Substitutions in an antibody Fv against a bacterial plasmid stabilization system protein

The target is a plasmid stabilization system protein from bacteria.

Target sequence: MPHLKLVWTPSALLGVQRAYRFLAAKDRAAAQAAVGTIRKYAALLEKFPNAGRPADDLDPEHRELLIPFGASGYVLIYEVHAEIILVLAVRHQKEAGY

Starting Fv, numbered sequentially along each chain: VH: EVQLVESGGGLVQPGGSLRLSCAASGFTLSHYNTHWVRQAPGKGLEWVASIWAYDGSTSYADSVKGRFTISADTSKNTAYLQMNSLRAEDTAVYYCARAFTTLIDGDPLTAAYYFDYWGQGTLVTVSS VL: DIQMTQSPSSLSASVGDRVTITCRASQSIYSSLAWYQQKPGKAPKLLIYSASTLQSGVPSRFSGSRSGTDFTLTISSLQPEDFATYYCQQSYSSPFTFGQGTKVEIK

This is the structural model for those sequences.
Amino acid sequence: MPHLKLVWTPSALLGVQRAYRFLAAKDRAAAQAAVGTIRKYAALLEKFPNAGRPADDLDPEHRELLIPFGASGYVLIYEVHAEIILVLAVRHQKEAGY
Amino acid sequence: EVQLVESGGGLVQPGGSLRLSCAASGFTLSHYNTHWVRQAPGKGLEWVASIWAYDGSTSYADSVKGRFTISADTSKNTAYLQMNSLRAEDTAVYYCARAFTTLIDGDPLTAAYYFDYWGQGTLVTVSS
Amino acid sequence: DIQMTQSPSSLSASVGDRVTITCRASQSIYSSLAWYQQKPGKAPKLLIYSASTLQSGVPSRFSGSRSGTDFTLTISSLQPEDFATYYCQQSYSSPFTFGQGTKVEIK
């Protein structure tokens, strides 16, 4: 049973919603593609929980997954637990300083 | 180990007040939504209220709006339900539940909530 | 508000029977439906989320399906520990309403 359940915290959902709204004001198709890309990359964590790297935020349990999109991308902050992948945040790479 | 423990139930007269507590352990309260669900004796489940402890945003069932207040103290990892102006129909076992969330395929602005851990419940009886 | 119409309200079955419980949403909820099991004096237990995904630790005899706004919980071979009350709940839009429940009893 190698697949862990992917769980989105309220703060991570706000991040996805912000990413969608930012793009949807100009291009709804691009907004849908961004959310789809975030979901696709996050889903890799169910099989490959260590696909990200340790996050540089002083919490030893935090990991980050870089998600390319267009000329930049997103950063997904998460934790690995026994039965779940807990997604803590989603930020645009320029917003997060990447 | 994830646990939720309710407390504060009891017997109260109509018009009275009670505060229920939901002490969480084994997880960070602000990473999840916390919900209260009640069950009147011999009846089904009724959703009551929810809170995003992260930003304090709340939602209530119409039957309790203006009378009940859900809150959270993230420093104590505890959620609360303040119940005022209690009525006989508020008599129920009150459960707190942790909700994990998923993205909804086809609606990126809405999340689905599923209650994977529940407390044991605390009985509130509103009777003269 | 989204109404959840659950049927039947009760049923009697024998160990080994195939049991089917249905829930209909009053509007589209996509796959945002959960099934809970509750035994007397106990808190509800999550069986299925997102209409068809089995919760960790739940036996594979439980399954869920969706056709439009119609949702089905199936127990392929009823066991003695499955005699309980079952609830569906929509998890799409507040207020997060439950079905009325289905009590599964020993025949």
């Amino acid at each position: 049973m190698p697949h862990l359940k992917l769980v989105w915290t309220p703060s991570a959902l706000l991040g996805v919603q912000r990413a969608y709204r930012f793009l949807a004001a100009k291009d709804r198709a691009a907004a849908q593609a961004a959310v789809g890309t975030i979901r696709k990359y996050a889903a890799l964590l169910e099989k490959f929980p260590n696909a990200g790297r340790p996050a540089d935020d002083l919490d030893p349990e935090h990991r980050e997954l870089l998600i390319p999109f267009g000329a930049s991308g997103y950063v997904l902050i998460y934790e690995v637990h026994a039965e779940i992948i807990l997604v803590l945040a989603v930020r645009h790479q320029k917003e997060a300083g990447y | 180990e994830v646990q939720l423990v309710e407390s504060g139930g009891g017997l109260v007269q109509p018009g009275g007040s009670l505060r229920l507590s939901c002490a969480a352990s084994g997880f960070t309260l602000s990473h999840y939504n916390t919900h209260w669900v009640r069950q009147a004796p011999g009846k089904g489940l009724e959703w009551v209220a929810s809170i995003w402890a992260y930003d304090g945003s709340t939602s209530y069932a119409d039957s309790v709006k203006g009378r009940f207040t859900i809150s959270a103290d993230t420093s104590k990892n505890t959620a609360y339900l303040q119940m005022n102006s209690l009525r006989a129909e508020d008599t129920a076992v009150y459960y707190c539940a942790r909700a994990f969330t998923t993205l909804i395929d086809g609606d990126p602005l809405t999340a689905a909530y599923y209650f994977d851990y529940w407390g044991q419940g605390t009985l509130v009886t509103v009777s003269s | 508000d989204i109404q959840m119409t659950q049927s039947p309200s009760s049923l009697s079955a024998s160990v080994g029977d195939r049991v089917t419980i249905t829930c209909r949403a009053s509007q589209s909820i996509y796959s945002s439906l959960a099934w809970y099991q509750q035994k007397p004096g106990k808190a509800p237990k999550l069986l299925i989320y997102s209409a068809s995904t089995l919760q960790s630790g739940v036996p594979s005899r439980f399954s869920g399906s969706r056709s439009g706004t119609d949702f089905t919980l199936t127990i392929s071979s009823l066991q003695p520990e499955d005699f309980a009350t079952y609830y569906c709940q929509q998890s799409y839009s507040s207020p997060f309403t439950f079905g009325q429940g289905t009590k599964v009893e020993i025949k």

All structures and binding changes described here are computed predictions, not laboratory measurements.

Mutant 1. Heavy-chain L109→I, in CDR-H3, leaves predicted binding essentially unchanged. The starting design cannot be placed reliably on the target, so there are no earlier contacts to compare. The isoleucine rests against target Y20, on a helix, but exchanging one aliphatic isomer for another brings no clear gain. The start remains the incumbent, the best design so far.

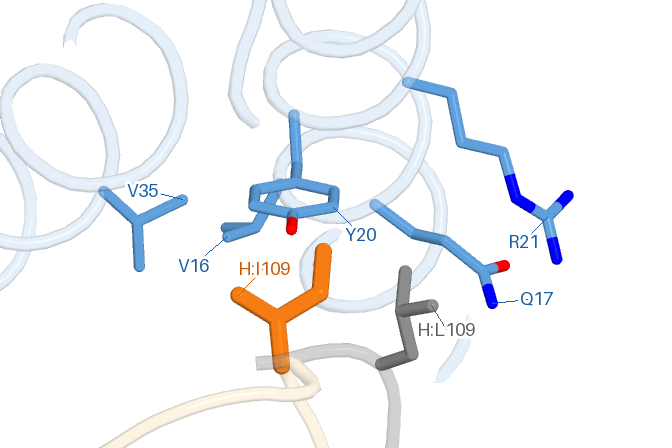
Heavy-chain L109→I with target V16, Q17, Y20, R21 and V35; in the close-ups the old side chain is gray, the new one orange and target residues blue. Here and below, any dashes link polar atoms that lie close in one sampled model; only those that persist from model to model count as bonds in the text.

Mutant 2. Heavy-chain T101→F, also in CDR-H3, improves predicted binding. Where the threonine version had no dependable placement, the phenylalanine lies against target W8, T9, P10 and L13, at the turn from a strand into a helix. A broad nonpolar ring probably covers this largely hydrophobic patch better than a short polar side chain can. This mutant becomes the incumbent.

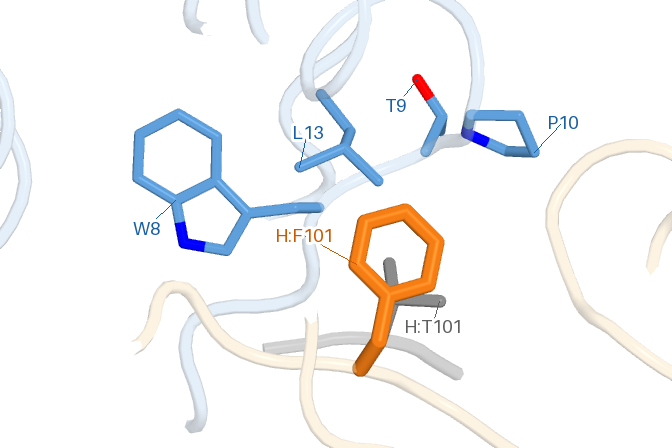
Heavy-chain T101→F with target W8, T9, P10 and L13.

Mutant 3. With heavy-chain Y54→F, in CDR-H2, the modelled interaction gets weaker. The tyrosine sits against target P10 and S11 at the start of the helix, and without its hydroxyl the complex no longer settles into a reliable arrangement. A partly polar ring may suit this site better. Tyrosine stays.

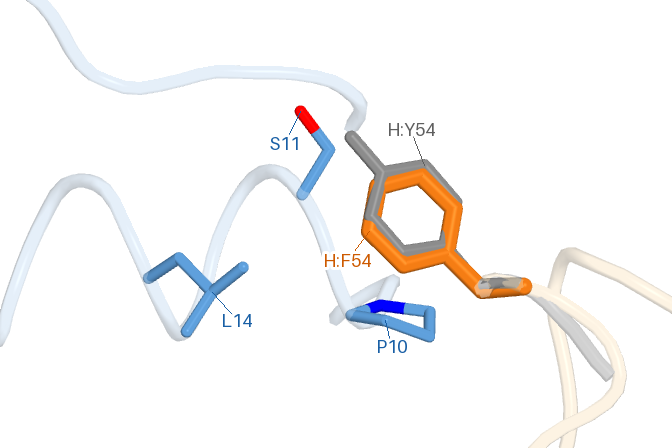
Heavy-chain Y54→F with target P10, S11 and L14.

Mutant 4. Heavy-chain L109→F sends computed binding sharply down. In the incumbent, the leucine nestles against target Q17, Y20 and R21, and its backbone forms a hydrogen bond to Q17. The mutant has no well-defined binding mode. Phenylalanine is hydrophobic too, so its greater size and flat shape are the likelier problem. Leucine is kept.

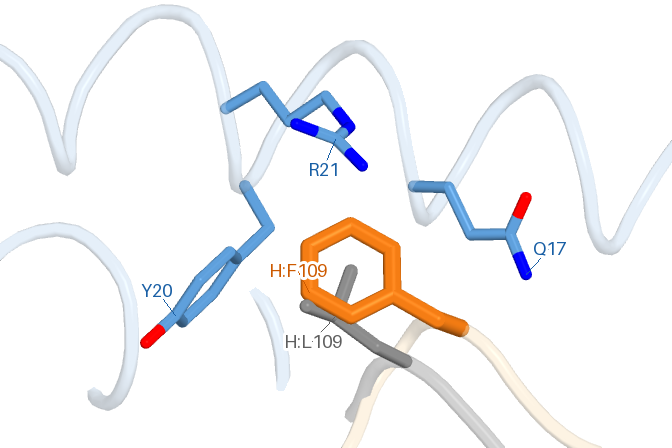
Heavy-chain L109→F with target Q17, Y20 and R21.

Mutant 5. Heavy-chain W52→N, in CDR-H2, is expected to give a stronger binder. The tryptophan contacts target P10 and L13, while the smaller asparagine reaches only P10. Elsewhere, heavy-chain H31 gains contact with target L88, on a strand. Removing the bulky indole may let the neighbouring loops seat better, which would outweigh the lost contact. The new incumbent carries heavy-chain T101→F + W52→N.

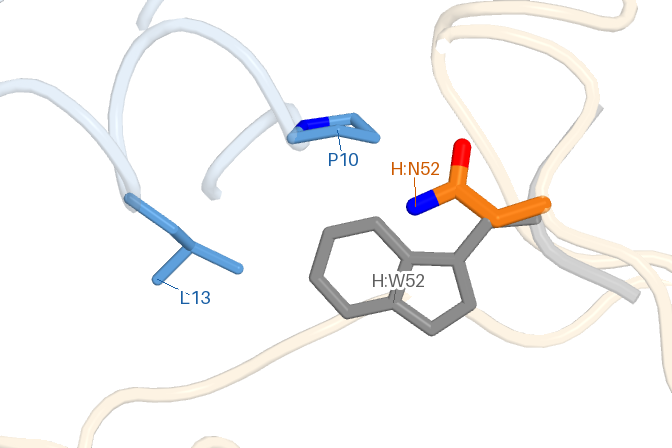
Heavy-chain W52→N with target P10 and L13.

Mutant 6. Heavy-chain Y54→F, now alongside heavy-chain N52, reduces predicted binding. Both rings lie against target P10, S11 and L14, so the contacts do not explain the difference. The loss in both backgrounds suggests that the hydroxyl contributes, although no hydrogen bond from it to the target is seen. The incumbent stands.

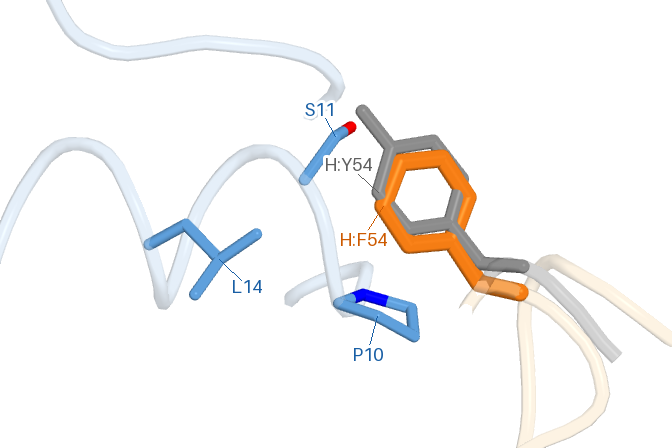
Heavy-chain Y54→F with target P10, S11 and L14.

Mutant 7. Heavy-chain L109→K makes the Fv much less likely to bind, by the model. The leucine's fit against target Q17, Y20 and R21 gives way to an uncertain placement of the whole Fv. Lysine would bring a positive charge near target R21 and replace a compact nonpolar group with a flexible chain, and either could be costly. It is not carried forward.

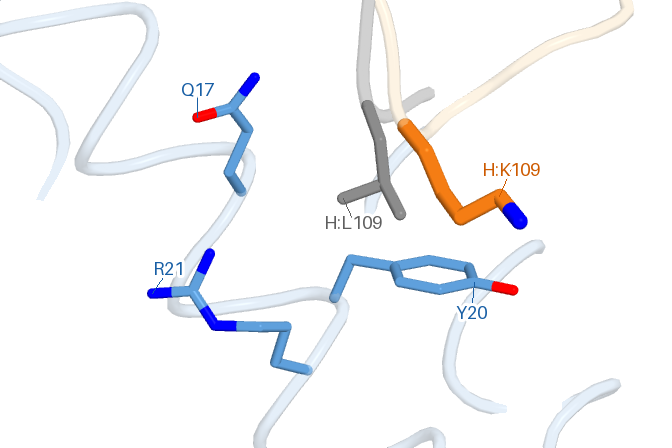
Heavy-chain L109→K with target Q17, Y20 and R21.

Mutant 8. For heavy-chain P108→W, in CDR-H3, predicted binding is greatly reduced. The proline touches target Y20 and V35, both helical residues, whereas the tryptophan mutant cannot be docked with any certainty. The indole may be too large for this spot, and losing proline may also loosen the loop just before heavy-chain L109. Proline remains.

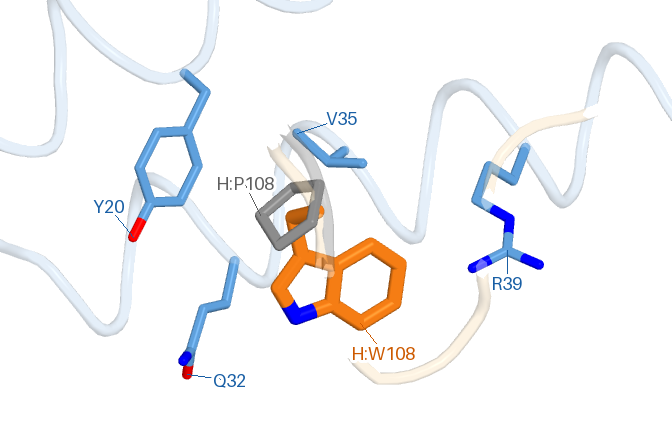
Heavy-chain P108→W with target Y20, Q32, V35 and R39.

Mutant 9. Light-chain Y49→R, a framework substitution, makes the modelled interaction far weaker. The tyrosine lies against target K5, on a strand, and the arginine version has no trustworthy position on the target. An aromatic ring is a good neighbour for a lysine side chain, while a second positive charge would probably repel it. The incumbent is unchanged.

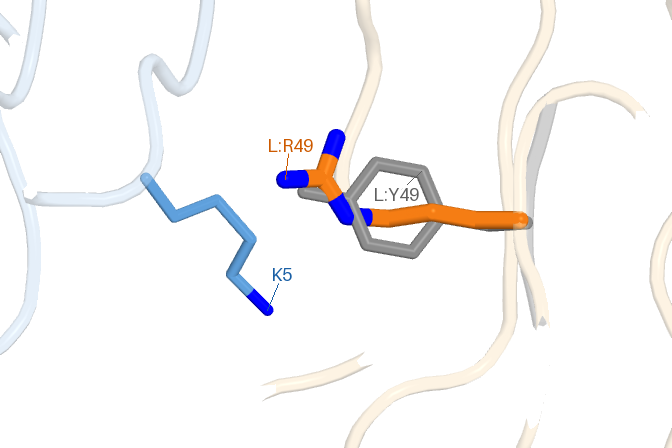
Light-chain Y49→R with target K5, the mutant being laid onto the earlier design's pose.

Mutant 10. Computed binding falls steeply with heavy-chain L109→S. The leucine's contacts with target Q17, Y20 and R21 are replaced by no dependable arrangement. Serine retains the backbone that could bond to Q17, so the missing nonpolar bulk is the likely cause. Together with the earlier substitutions here, this points to a medium-sized aliphatic side chain, and leucine stays.

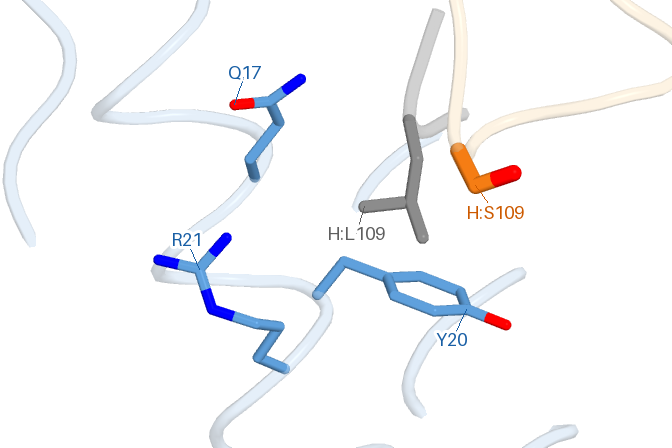
Heavy-chain L109→S with target Q17, Y20 and R21.

Mutant 11. Heavy-chain D116→E, near the end of CDR-H3, is expected to give a much weaker binder. The aspartate forms a salt bridge with target K5, but with glutamate the model finds no convincing complex. The charge is the same, which suggests that one extra methylene is enough to misplace the carboxylate or disturb the base of the loop. The substitution is dropped.

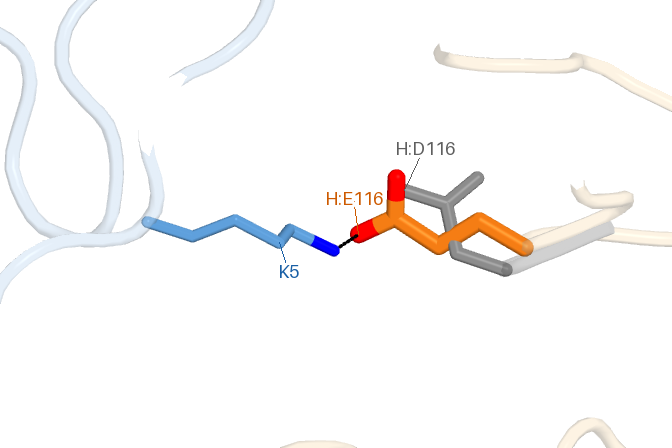
Heavy-chain D116→E with target K5.

Mutant 12. Heavy-chain D116→K cuts predicted binding severely. Lysine cannot replace the aspartate's salt bridge to target K5, and the binding mode becomes uncertain. Like charges would now face each other, although the glutamate result suggests that length matters here as well. Aspartate is retained.

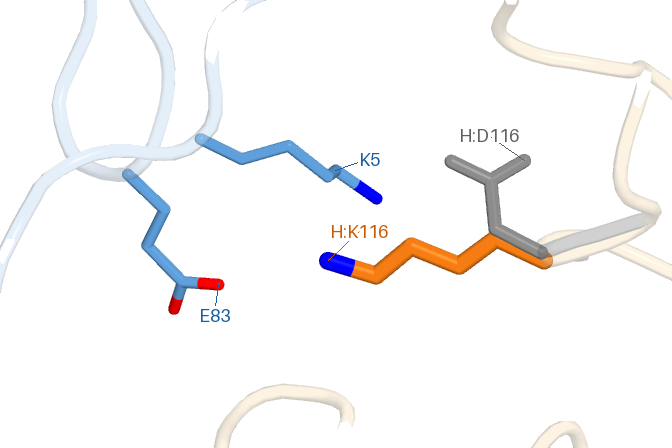
Heavy-chain D116→K with target K5 and E83, the mutant being laid onto the earlier design's pose.

Mutant 13. With heavy-chain I104→Y, in CDR-H3, computed binding goes down. Isoleucine and tyrosine each only graze target R39, on a helix, so the larger ring finds no new partner. Heavy-chain D105 gains a salt bridge to R39, yet there is no net benefit. These contacts do not account for the loss, and the incumbent holds.

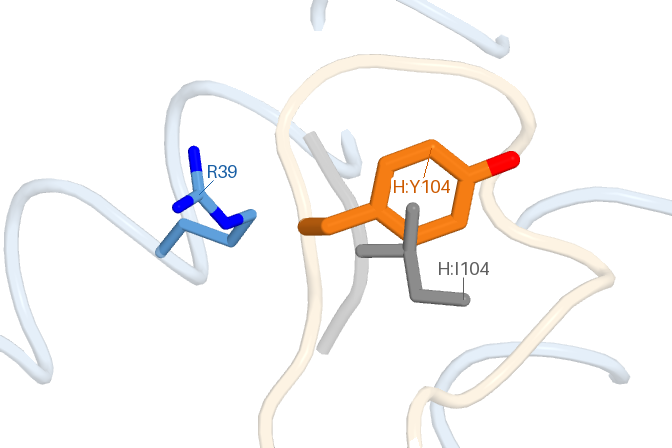
Heavy-chain I104→Y with target R39.

Mutant 14. The modelled interaction gets much weaker with heavy-chain Y54→Q. The tyrosine covers target P10, S11 and L14, whereas glutamine touches only S11 and forms a hydrogen bond to its backbone. The bridge from heavy-chain D105 to target R39 appears again. These polar gains apparently cannot replace the ring's nonpolar contact with P10 and L14. Given the milder losses with phenylalanine, both ring and hydroxyl seem useful, and tyrosine is kept.

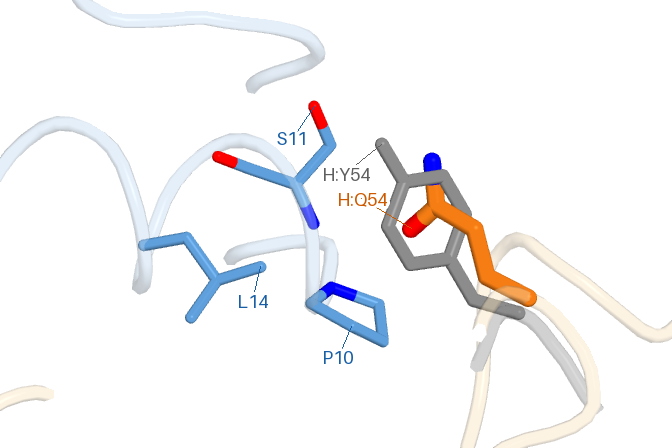
Heavy-chain Y54→Q with target P10, S11 and L14.

Mutant 15. Heavy-chain A111→L, in CDR-H3, leaves the Fv far less likely to bind, by the model. The alanine's methyl group meets target L13, while the leucine mutant has no reliable fit. There is probably little room between loop and helix, so added hydrophobic bulk would crowd the contact. Alanine stays.

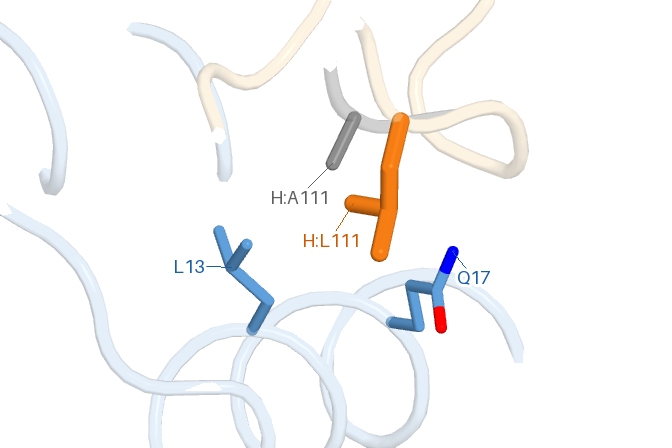
Heavy-chain A111→L with target L13 and Q17.

Mutant 16. Predicted binding is reduced by heavy-chain H31→V, in CDR-H1. The histidine rests on target T9, L86 and L88. Valine merely brushes W8, T9, P10 and L86, and no longer reaches L88, though heavy-chain D105 once more pairs with target R39. The shorter side chain seems unable to span the surface that the flat imidazole covers. The incumbent keeps its histidine.

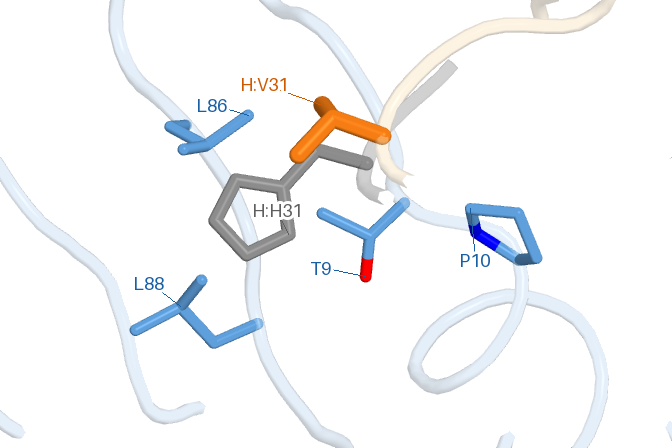
Heavy-chain H31→V with target T9, P10, L86 and L88.

Mutant 17. Heavy-chain Y113→F, in CDR-H3, greatly improves predicted binding. Neither ring makes a lasting contact with the target, but light-chain S56 gains a hydrogen bond to target E83, in a loop. The effect is presumably indirect: removing the hydroxyl may change how CDR-H3 or the light chain sits, though the contacts do not establish this. This mutant becomes the incumbent.

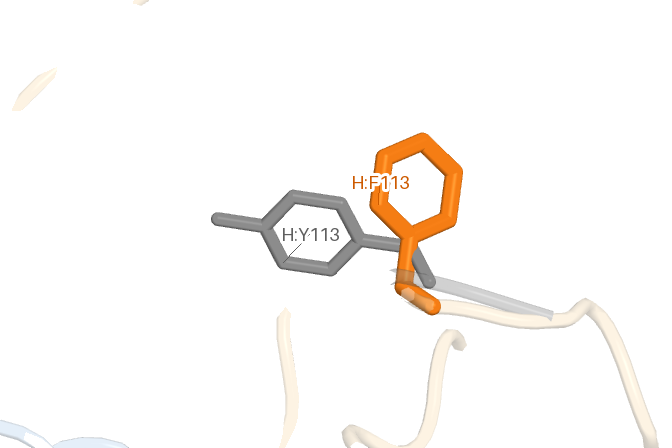
Heavy-chain Y113→F, with no target residue close enough to be drawn.

The best design overall carries heavy-chain W52→N + T101→F + Y113→F. It is expected to be a much stronger binder than the start, and its interface is modelled with confidence.

Final Fv: VH: EVQLVESGGGLVQPGGSLRLSCAASGFTLSHYNTHWVRQAPGKGLEWVASINAYDGSTSYADSVKGRFTISADTSKNTAYLQMNSLRAEDTAVYYCARAFFTLIDGDPLTAAFYFDYWGQGTLVTVSS VL: DIQMTQSPSSLSASVGDRVTITCRASQSIYSSLAWYQQKPGKAPKLLIYSASTLQSGVPSRFSGSRSGTDFTLTISSLQPEDFATYYCQQSYSSPFTFGQGTKVEIK

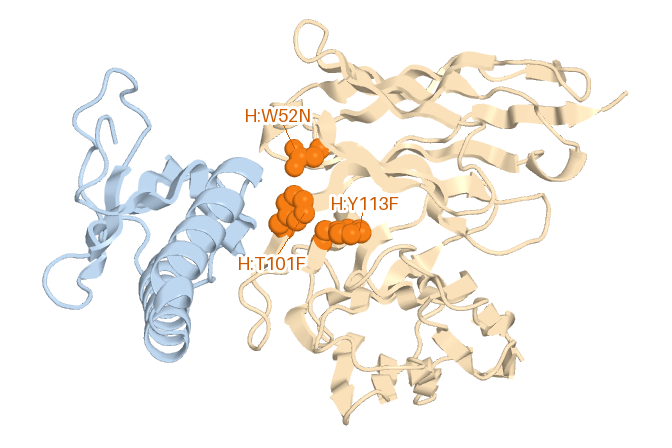
The whole final complex, with the target pale blue, the binder pale orange and the side chains that differ from the start as orange spheres.

The predictions favor a binder that covers the target's strand from K5 to W8 and the helix that follows, mainly through CDR-H3. An aromatic ring at heavy-chain 101 suits target W8, P10 and L13, and in the final design its backbone also forms a hydrogen bond with that of W8. Along the helix, the preferred heavy-chain residues are tyrosine at 54 against target P10, S11 and L14, a small alanine at 111 against L13, and leucine at 109 against Q17, Y20 and R21. Heavy-chain P108 is favored beside target Y20 and V35, and heavy-chain H31 over target T9, L86 and L88.

Target K5 is best served by the short acidic side chain of heavy-chain D116 and the ring of light-chain Y49, with light-chain Q55 adding a hydrogen bond. Other contacts, not tested by substitution, join heavy-chain Y32 and F100 to target V7, heavy-chain L103 to target W8 and R39, and light-chain S56 to target E83. The model also prefers asparagine to tryptophan at heavy-chain 52, and phenylalanine to tyrosine at heavy-chain 113, away from direct contact.

The predictions argue against positive charge facing target K5, glutamate at heavy-chain 116, extra bulk at heavy-chain 104, 108 or 111, and aromatic, charged or small polar residues at heavy-chain 109. They also disfavor trading good packing for polar bonds: a salt bridge to target R39 arises in several mutants, all with weaker predicted binding than their incumbent.